Designing an antibody against a Halomonas DUF2383 protein

The surface this antibody covers is a mostly helical face of a DUF2383 domain-containing protein from Halomonas. Hydrophobic side chains lie there among threonines, acidic residues and a lysine. The binder is an antibody Fv, and its heavy-chain loops make nearly all of the contact.

Target sequence: MTVDEHQRVIDELQAVLDDTRSTMERFEATGMDEQMPEDYEKLLVILDDAVTQQRGQVMAMLDQA

Starting design: VH: EVQLVQSGAEVKKPGSSVKVSCKASGYLFRYYNIHWVRQAPGQGLEWIGEIDPDDGDRKYNQKFKDRATLTVDKSTSTAYMELSSLRSEDTAVYYCARSHYVTISKHFAVWGQGTLVTVSS VL: DIQMTQSPSSVSASVGDRVTITCKASQSVDDDLAWYQQKPGKSPKLLIYKGSILASGVPSRFSDSGSGTDFTLTISSLQPEDFATYFCQQVDSSPYTFGGGTKVEIK

Backbone model:
């Protein structure tokens, strides 16, 4: 992959991260993290996966520099 | 750019089936749910169902549960909606739409262009 | 299923008019409501979600008020590009039902 292709995937993952963090903040502010624990767990899994994928893309992009 | 591009218009006979495709691009397909909505000519919008592309989990409107099948192909970032036992009242524009990934709070920010399915004898 | 009753079914208005459209749910949907605009031959376009948040690029003349069962979409000063059909949708519980639509026409 080129540097530009890595950056595009990084930007797409950032959108996932932003959406997930915003949703988690709303869950926590309203107590839905306790009332809907399965949905909150899905948010945590998605957050962890997207962070891991983004780090991998950054590392791969830097190795090409 | 985030896009959903649907397959072309279909003309079908009553009793047959139709399979509409919805190809996603510009975003990571497995992180967002795909919904299917239809609109009969001059009518309102009717939700058919949704699919989570990551695990294949599906929810259907009870009205369509016995006739609609939602699938995904993760390798091509493509969602499919199949509707069987077609009737004339199934004539409609069929849309795919993307929602946020949390099942309890959804809105459809990105829509496909629509696929006209005409059922006539 | 949660029924979404939208009124009026149509409204004739002039450029510059204030237009209000109501949407009533058969049971509480909290703030899990979205509004869409649809022009002839086009896909619906998201205007407002979560009962109050404007979608990206949507003009501030669009607003929403309400929660629970009663929601109102307001266009504060109607523009030529706003002549369209508007739909509400509850996204609280499956099936995610739509209102019947409100057609905003040139007077």
């Amino acid at each position: 992959m080129t540097v530009d292709e890595h950056q595009r995937v990084i930007d797409e993952l950032q959108a996932v991260l932003d959406d997930t963090r915003s949703t988690m903040e709303r869950f926590e502010a309203t107590g839905m993290d306790e009332q809907m624990p399965e949905d909150y767990e899905k948010l945590l899994v998605i957050l962890d996966d997207a962070v891991t994928q983004q780090r991998g893309q950054v590392m791969a992009m830097l190795d090409q520099a | 750019e985030v896009q959903l591009v649907q397959s072309g218009a279909e003309v079908k006979k009553p009793g047959s089936s139709v399979k509409v495709s919805c190809k996603a691009s510009g975003y990571l397909f497995r992180y967002y749910n795909i919904h299917w909505v239809r609109q009969a000519p001059g009518q309102g919008l009717e939700w058919i169902g949704e699919i989570d592309p990551d695990d294949g989990d599906r929810k259907y409107n009870q009205k369509f549960k016995d006739r609609a099948t939602l699938t995904v192909d993760k390798s091509t970032s493509t969602a499919y909606m199949e509707l069987s036992s077609l009737r004339s009242e199934d004539t409609a524009v069929y849309y795919c739409a993307r929602s946020h990934y949390v099942t309890i709070s959804k809105h459809f920010a990105v829509w496909g262009q629509g696929t006209l399915v005409t059922v006539s004898s | 299923d949660i029924q979404m009753t939208q009124s009026p079914s149509s409204v004739s208005a002039s450029v510059g008019d204030r237009v209000t459209i109501t949407c009533k749910a058969s049971q509480s949907v909290d703030d899990d409501l979205a509004w869409y605009q649809q022009k002839p031959g086009k896909s619906p376009k998201l205007l407002i979600y979560k009962g109050s948040i404007l979608a990206s690029g949507v003009p501030s003349r669009f607003s929403d008020s309400g929660s629970g069962t009663d929601f109102t979409l307001t266009i504060s000063s109607l523009q030529p590009e706003d002549f369209a059909t508007y739909f509400c949708q509850q996204v609280d519980s499956s099936p995610y039902t739509f209102g019947g639509g409100t057609k905003v026409e040139i007077k």

Residues are numbered sequentially along each chain, not by an antibody numbering scheme. All structures and outcomes here come from computation rather than experiment. Each candidate adds a mutation to the current lead, initially the starting design, and is compared with it.

1. Heavy-chain Tyr101, in CDR-H3, hydrogen-bonds to target Thr20 and rests against Thr20, Leu43 and Ile46. How does Tyr101 to Asn change binding? Prediction: It erodes binding, and the lead stands. The candidate cannot be placed reliably on the target, so its contacts offer no explanation.

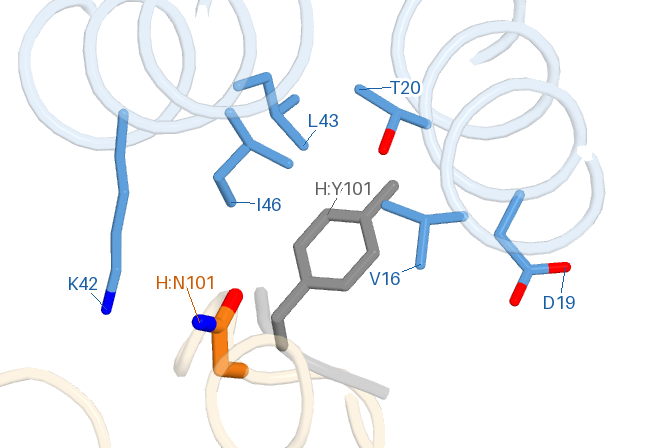
Heavy-chain Tyr101 (gray) to Asn (orange), with target residues in blue, including Thr20, Leu43 and Ile46. In every panel, a dashed line is a polar contact in that particular model; some don't hold up in repeat predictions, and the text doesn't count them.

2. Heavy-chain Tyr31, in CDR-H1, lies against target Leu13, Val16, Ile46 and Ala50 and hydrogen-bonds to Asp49. Does Tyr31 to Asn make the antibody a weaker binder? Prediction: Yes, weaker, so tyrosine stays. The new geometry is uncertain, but asparagine is probably too small and polar to cover this hydrophobic patch.

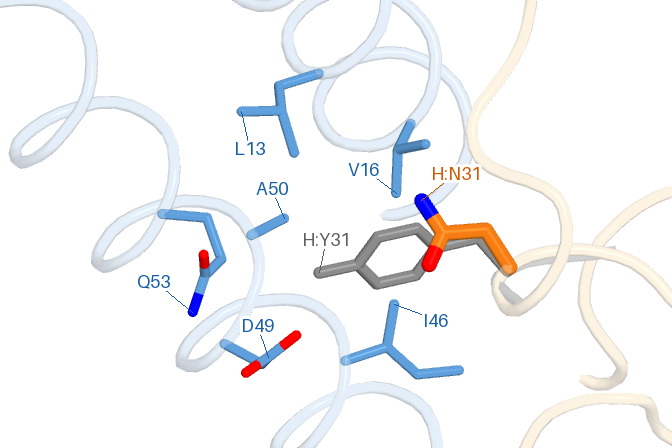
Heavy-chain Tyr31 to Asn, overlaid on the lead's pose, with target Leu13, Val16, Ile46 and Asp49.

3. Heavy-chain Tyr27, in CDR-H1, only grazes target Glu12. Does binding rise after Tyr27 to Arg? Prediction: No, it falls, and the mutation is dropped. No dependable model of the complex emerges. With so little direct contact to lose, the cause may be a change in the loop's shape.

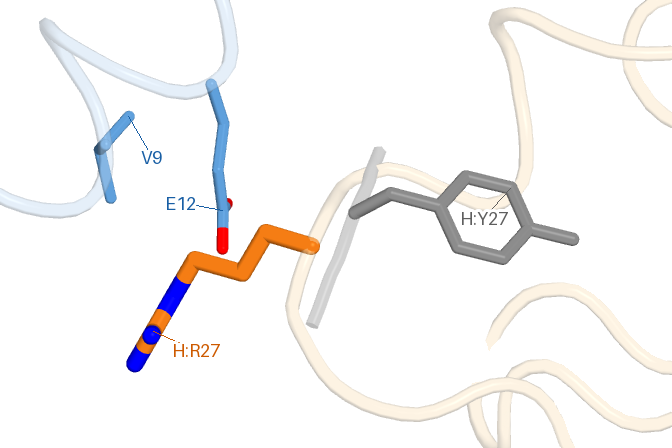
Heavy-chain Tyr27 to Arg, overlaid on the lead's pose, with target Val9 and Glu12.

4. Heavy-chain His100, in CDR-H3, makes faint contact with target Asp19. What does His100 to Asp do to binding? Prediction: It weakens binding, so histidine remains. The candidate's placement is unclear, although repulsion between neighboring carboxylates is a plausible cause.

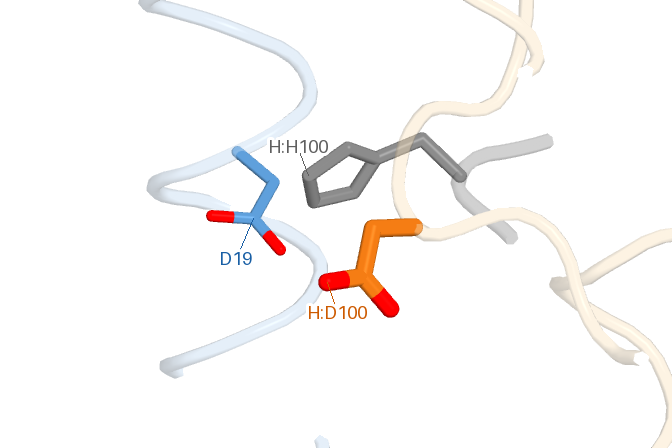
Heavy-chain His100 to Asp, with target Asp19.

5. Heavy-chain Leu28, in CDR-H1, leans on target Glu12 and Leu13. Does Leu28 to Val weaken the binder? Prediction: No, binding is about the same, and the lead is unchanged. Valine's contacts cannot be assigned with confidence, but the result suggests that leucine's full reach is unnecessary.

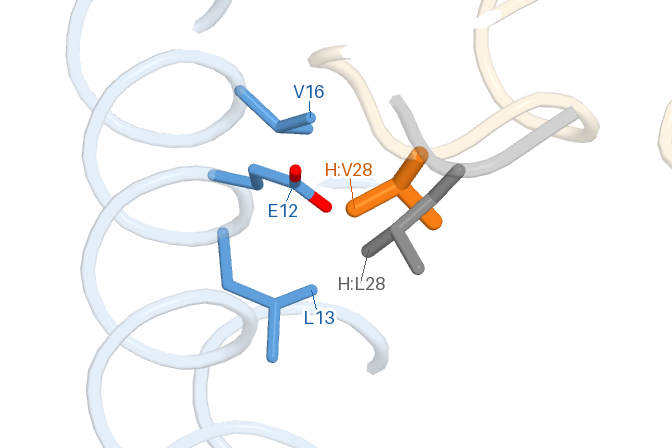
Heavy-chain Leu28 to Val, with target Glu12, Leu13 and Val16.

6. Heavy-chain Tyr31 covers target Leu13, Val16, Ile46 and Ala50 while hydrogen-bonding to Asp49. Does binding rise after Tyr31 to Phe, which removes only the hydroxyl? Prediction: No, it falls, and tyrosine is retained. The bound arrangement is uncertain, but the likely cost is the hydrogen bond, which a bare ring cannot supply.

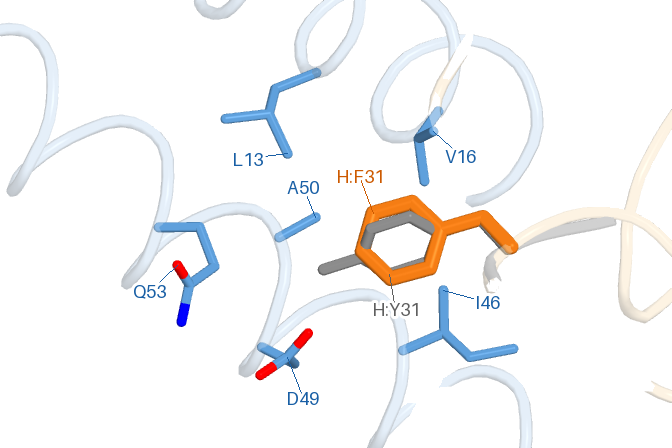
Heavy-chain Tyr31 to Phe, overlaid on the lead's pose, with target Leu13, Ile46, Asp49 and Ala50.

7. Heavy-chain Tyr101 touches target Leu43 and Ile46 and hydrogen-bonds to Thr20. How does Tyr101 to Ser change binding? Prediction: It leaves binding roughly as is, and the lead keeps tyrosine. Serine merely brushes target Lys42 and Ile46. The ring therefore seems dispensable, and its loss alone cannot account for the asparagine result. The contacts do not explain why the two small residues differ.

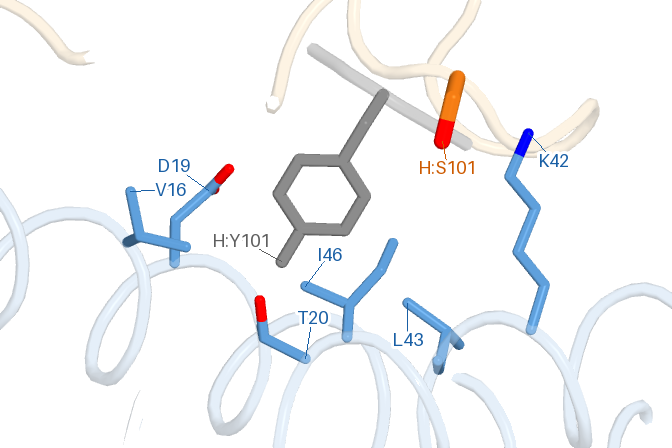
Heavy-chain Tyr101 to Ser, with target Thr20, Lys42, Leu43 and Ile46.

8. Heavy-chain Asp54, in CDR-H2, has no consistent contact with the target. Does Asp54 to Phe make a weaker binder? Prediction: No, a far stronger one, which becomes the current lead. The ring settles against target Val45, Ile46 and Asp49. It probably helps by burying hydrophobic surface and removing a negative charge near target Asp49. Elsewhere, heavy-chain Tyr31 gains packing against target Asp49 and heavy-chain His100 gains a hydrogen bond to target Asp19, while heavy-chain Tyr32 loses its contacts with target Val16 and Asp19.

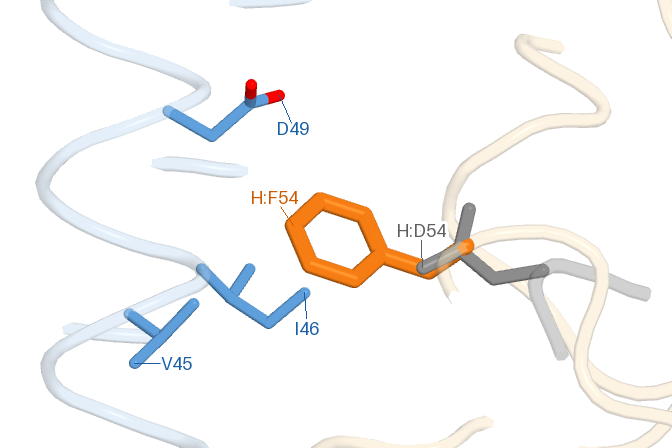
Heavy-chain Asp54 to Phe, with target Val45, Ile46 and Asp49.

9. Next to the new phenylalanine, heavy-chain Asp55 lightly touches target Lys42. Does binding rise after Asp55 to Leu? Prediction: No, it falls, so aspartate stays. Leucine does pack against target Lys42, but that presumably fails to repay the loss of a negative charge near the lysine's positive tip.

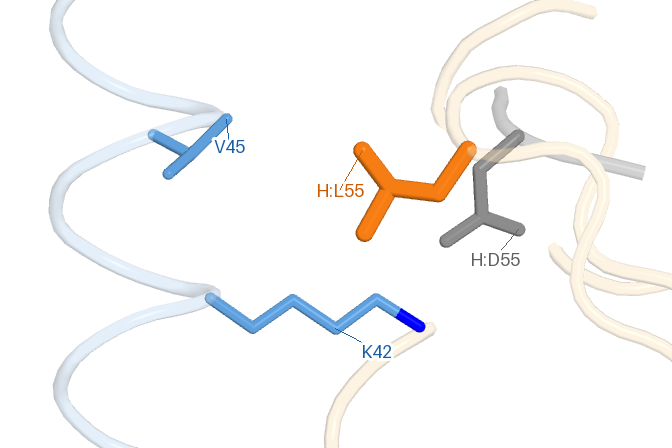
Heavy-chain Asp55 to Leu, with target Lys42 and Val45.

10. In the current lead, heavy-chain Tyr31 covers its hydrophobic patch and both presses against and hydrogen-bonds to target Asp49. How does Tyr31 to Phe change binding in this setting? Prediction: It erodes binding sharply and is discarded. Phenylalanine still reaches target Leu13, Val16, Ile46 and Ala50 but loses both interactions with Asp49, while heavy-chain Val102 picks up contact with target Asp39. Because the hydrophobic contacts survive, the missing hydroxyl is the likely cause.

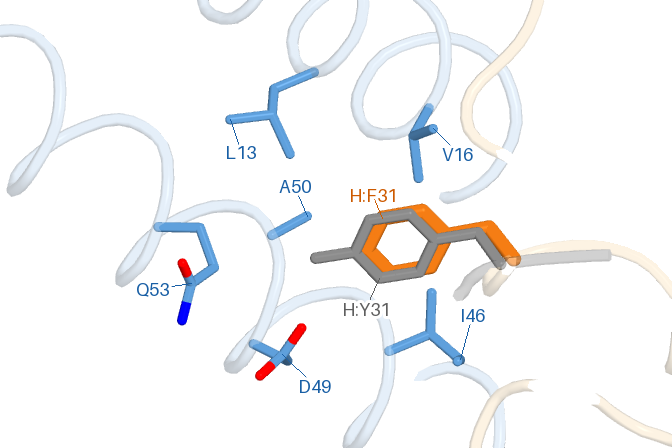
Heavy-chain Tyr31 to Phe, with target Leu13, Val16, Ile46, Asp49 and Ala50.

11. Heavy-chain Ile104, in CDR-H3, nestles against target Phe27, Met32 and Met36. Does Ile104 to Pro weaken the binder? Prediction: No, binding is essentially unchanged, and the lead keeps isoleucine. Proline makes no lasting target contact. Either this hydrophobic packing adds little, or a stiffer loop offsets its loss.

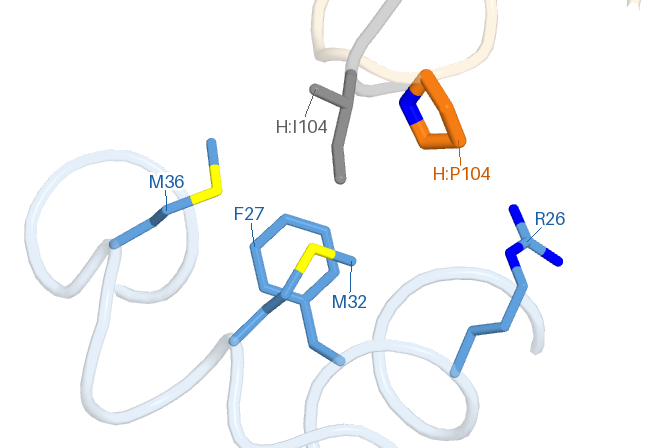
Heavy-chain Ile104 to Pro, with target Phe27, Met32 and Met36.

12. Heavy-chain Leu28 still rests on target Glu12 and Leu13. Does binding rise after Leu28 to Gly, which removes the side chain? Prediction: Yes, it rises, and this candidate becomes the current lead. Glycine only skims target Glu12 and Val16, but heavy-chain Tyr32 regains its hydrogen bond to target Asp19, and heavy-chain Val102 gains packing against target Asp39. Glycine may let the loop settle in a way that neither leucine nor valine allows.

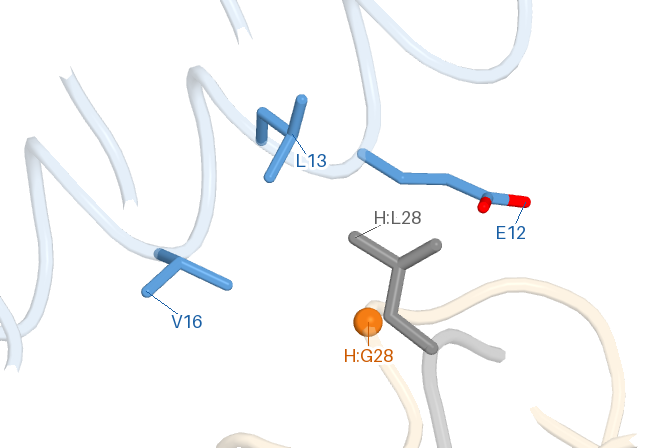
Heavy-chain Leu28 to Gly, with target Glu12, Leu13 and Val16.

13. Heavy-chain Asn33, in CDR-H1, makes no persistent contact with the target. How does Asn33 to Pro change binding? Prediction: It boosts binding, and the mutation joins the current lead. Proline does not engage the target either, so contacts do not explain the gain. Its restricted backbone may steady the neighboring heavy-chain Tyr31 and Tyr32.

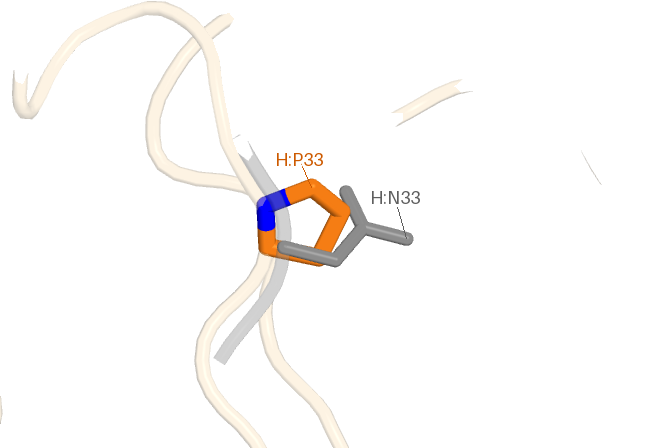
Heavy-chain Asn33 to Pro, with no target residue close enough to draw.

14. Heavy-chain Val102, in CDR-H3, sits against target Asp39 and Leu43. Does Val102 to Glu make a weaker binder? Prediction: Yes, much weaker, so valine stays. Glutamate finds no stable partner. Heavy-chain His100 also loses its hydrogen bond to target Asp19, and heavy-chain Tyr101 loses its bond to target Thr20 and its packing against Leu43. A carboxylate facing an aspartate and a leucine probably unsettles this stretch of the loop.

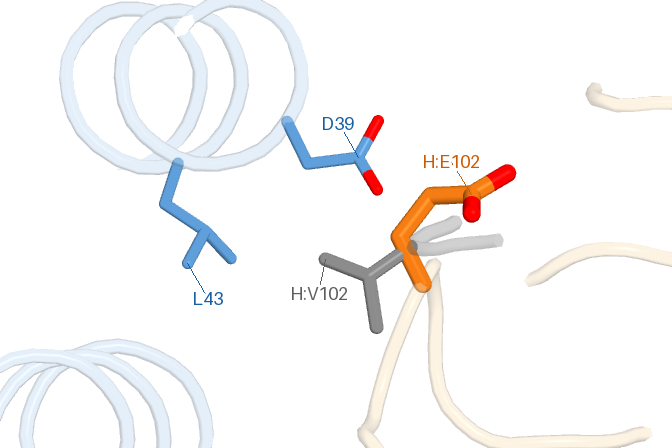
Heavy-chain Val102 to Glu, with target Asp39 and Leu43.

15. Heavy-chain Tyr27 still has only glancing contact with target Glu12. Does binding rise after Tyr27 to Lys? Prediction: No, it falls steeply, and the lead stands. As with arginine, the complex cannot be modelled with confidence. Both results suggest that tyrosine supports CDR-H1 in a way that a long, positively charged side chain cannot.

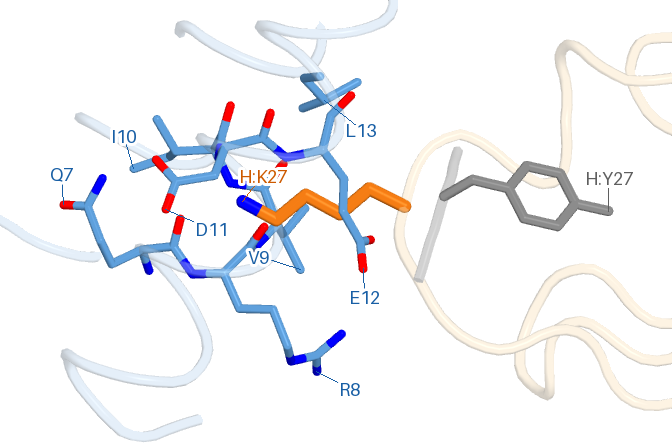
Heavy-chain Tyr27 to Lys, overlaid on the lead's pose, with target residues including Arg8, Val9 and Glu12.

The best design overall is candidate 13, which carries heavy-chain Leu28 to Gly, Asn33 to Pro and Asp54 to Phe, with the light-chain sequence unchanged. It is predicted to bind far better than the starting design, and its interface is modelled with confidence.

Final design: VH: EVQLVQSGAEVKKPGSSVKVSCKASGYGFRYYPIHWVRQAPGQGLEWIGEIDPFDGDRKYNQKFKDRATLTVDKSTSTAYMELSSLRSEDTAVYYCARSHYVTISKHFAVWGQGTLVTVSS VL: DIQMTQSPSSVSASVGDRVTITCKASQSVDDDLAWYQQKPGKSPKLLIYKGSILASGVPSRFSDSGSGTDFTLTISSLQPEDFATYFCQQVDSSPYTFGGGTKVEIK

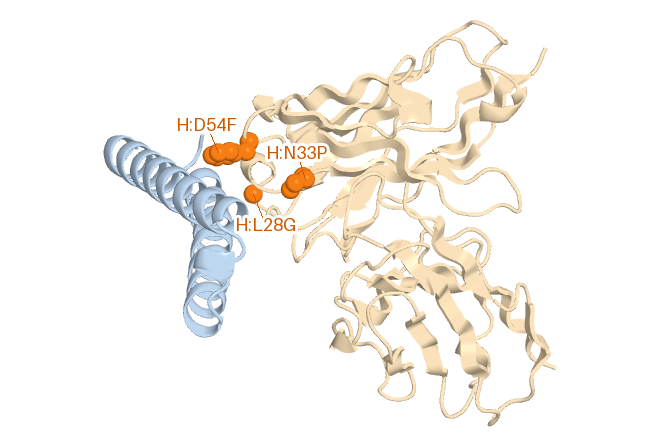
The final complex, with the target pale blue, the binder pale orange and the mutated heavy-chain positions 28, 33 and 54 as orange spheres.

What does this target want from a binder? The predictions favor aromatic rings over the hydrophobic surface around target Ile46. Heavy-chain position 54 suits phenylalanine, and position 31 calls for tyrosine, whose hydroxyl can bond to target Asp49. In CDR-H3, they favor a compact hydrophobic residue at heavy-chain 102, against target Leu43, and histidine over aspartate at heavy-chain 100, beside target Asp19. In CDR-H1, they favor heavy-chain Tyr27, Gly28 and Pro33, probably for loop shape.

Polar contacts surround this core in the final model. Heavy-chain Asp52 and Asp55 form salt bridges with target Lys42, as heavy-chain Arg30 does with target Asp49. Heavy-chain Tyr32 and Thr103 hydrogen-bond to target Asp19 and Asp39, respectively. Of these binder residues, only Asp55 is tested by mutation.

The predictions tolerate serine at heavy-chain 101 and proline at 104. On the same chain, they argue against acidic residues at 100 and 102, arginine or lysine at 27, asparagine at 101, leucine in place of the charge at 55, and giving up the tyrosine at 31.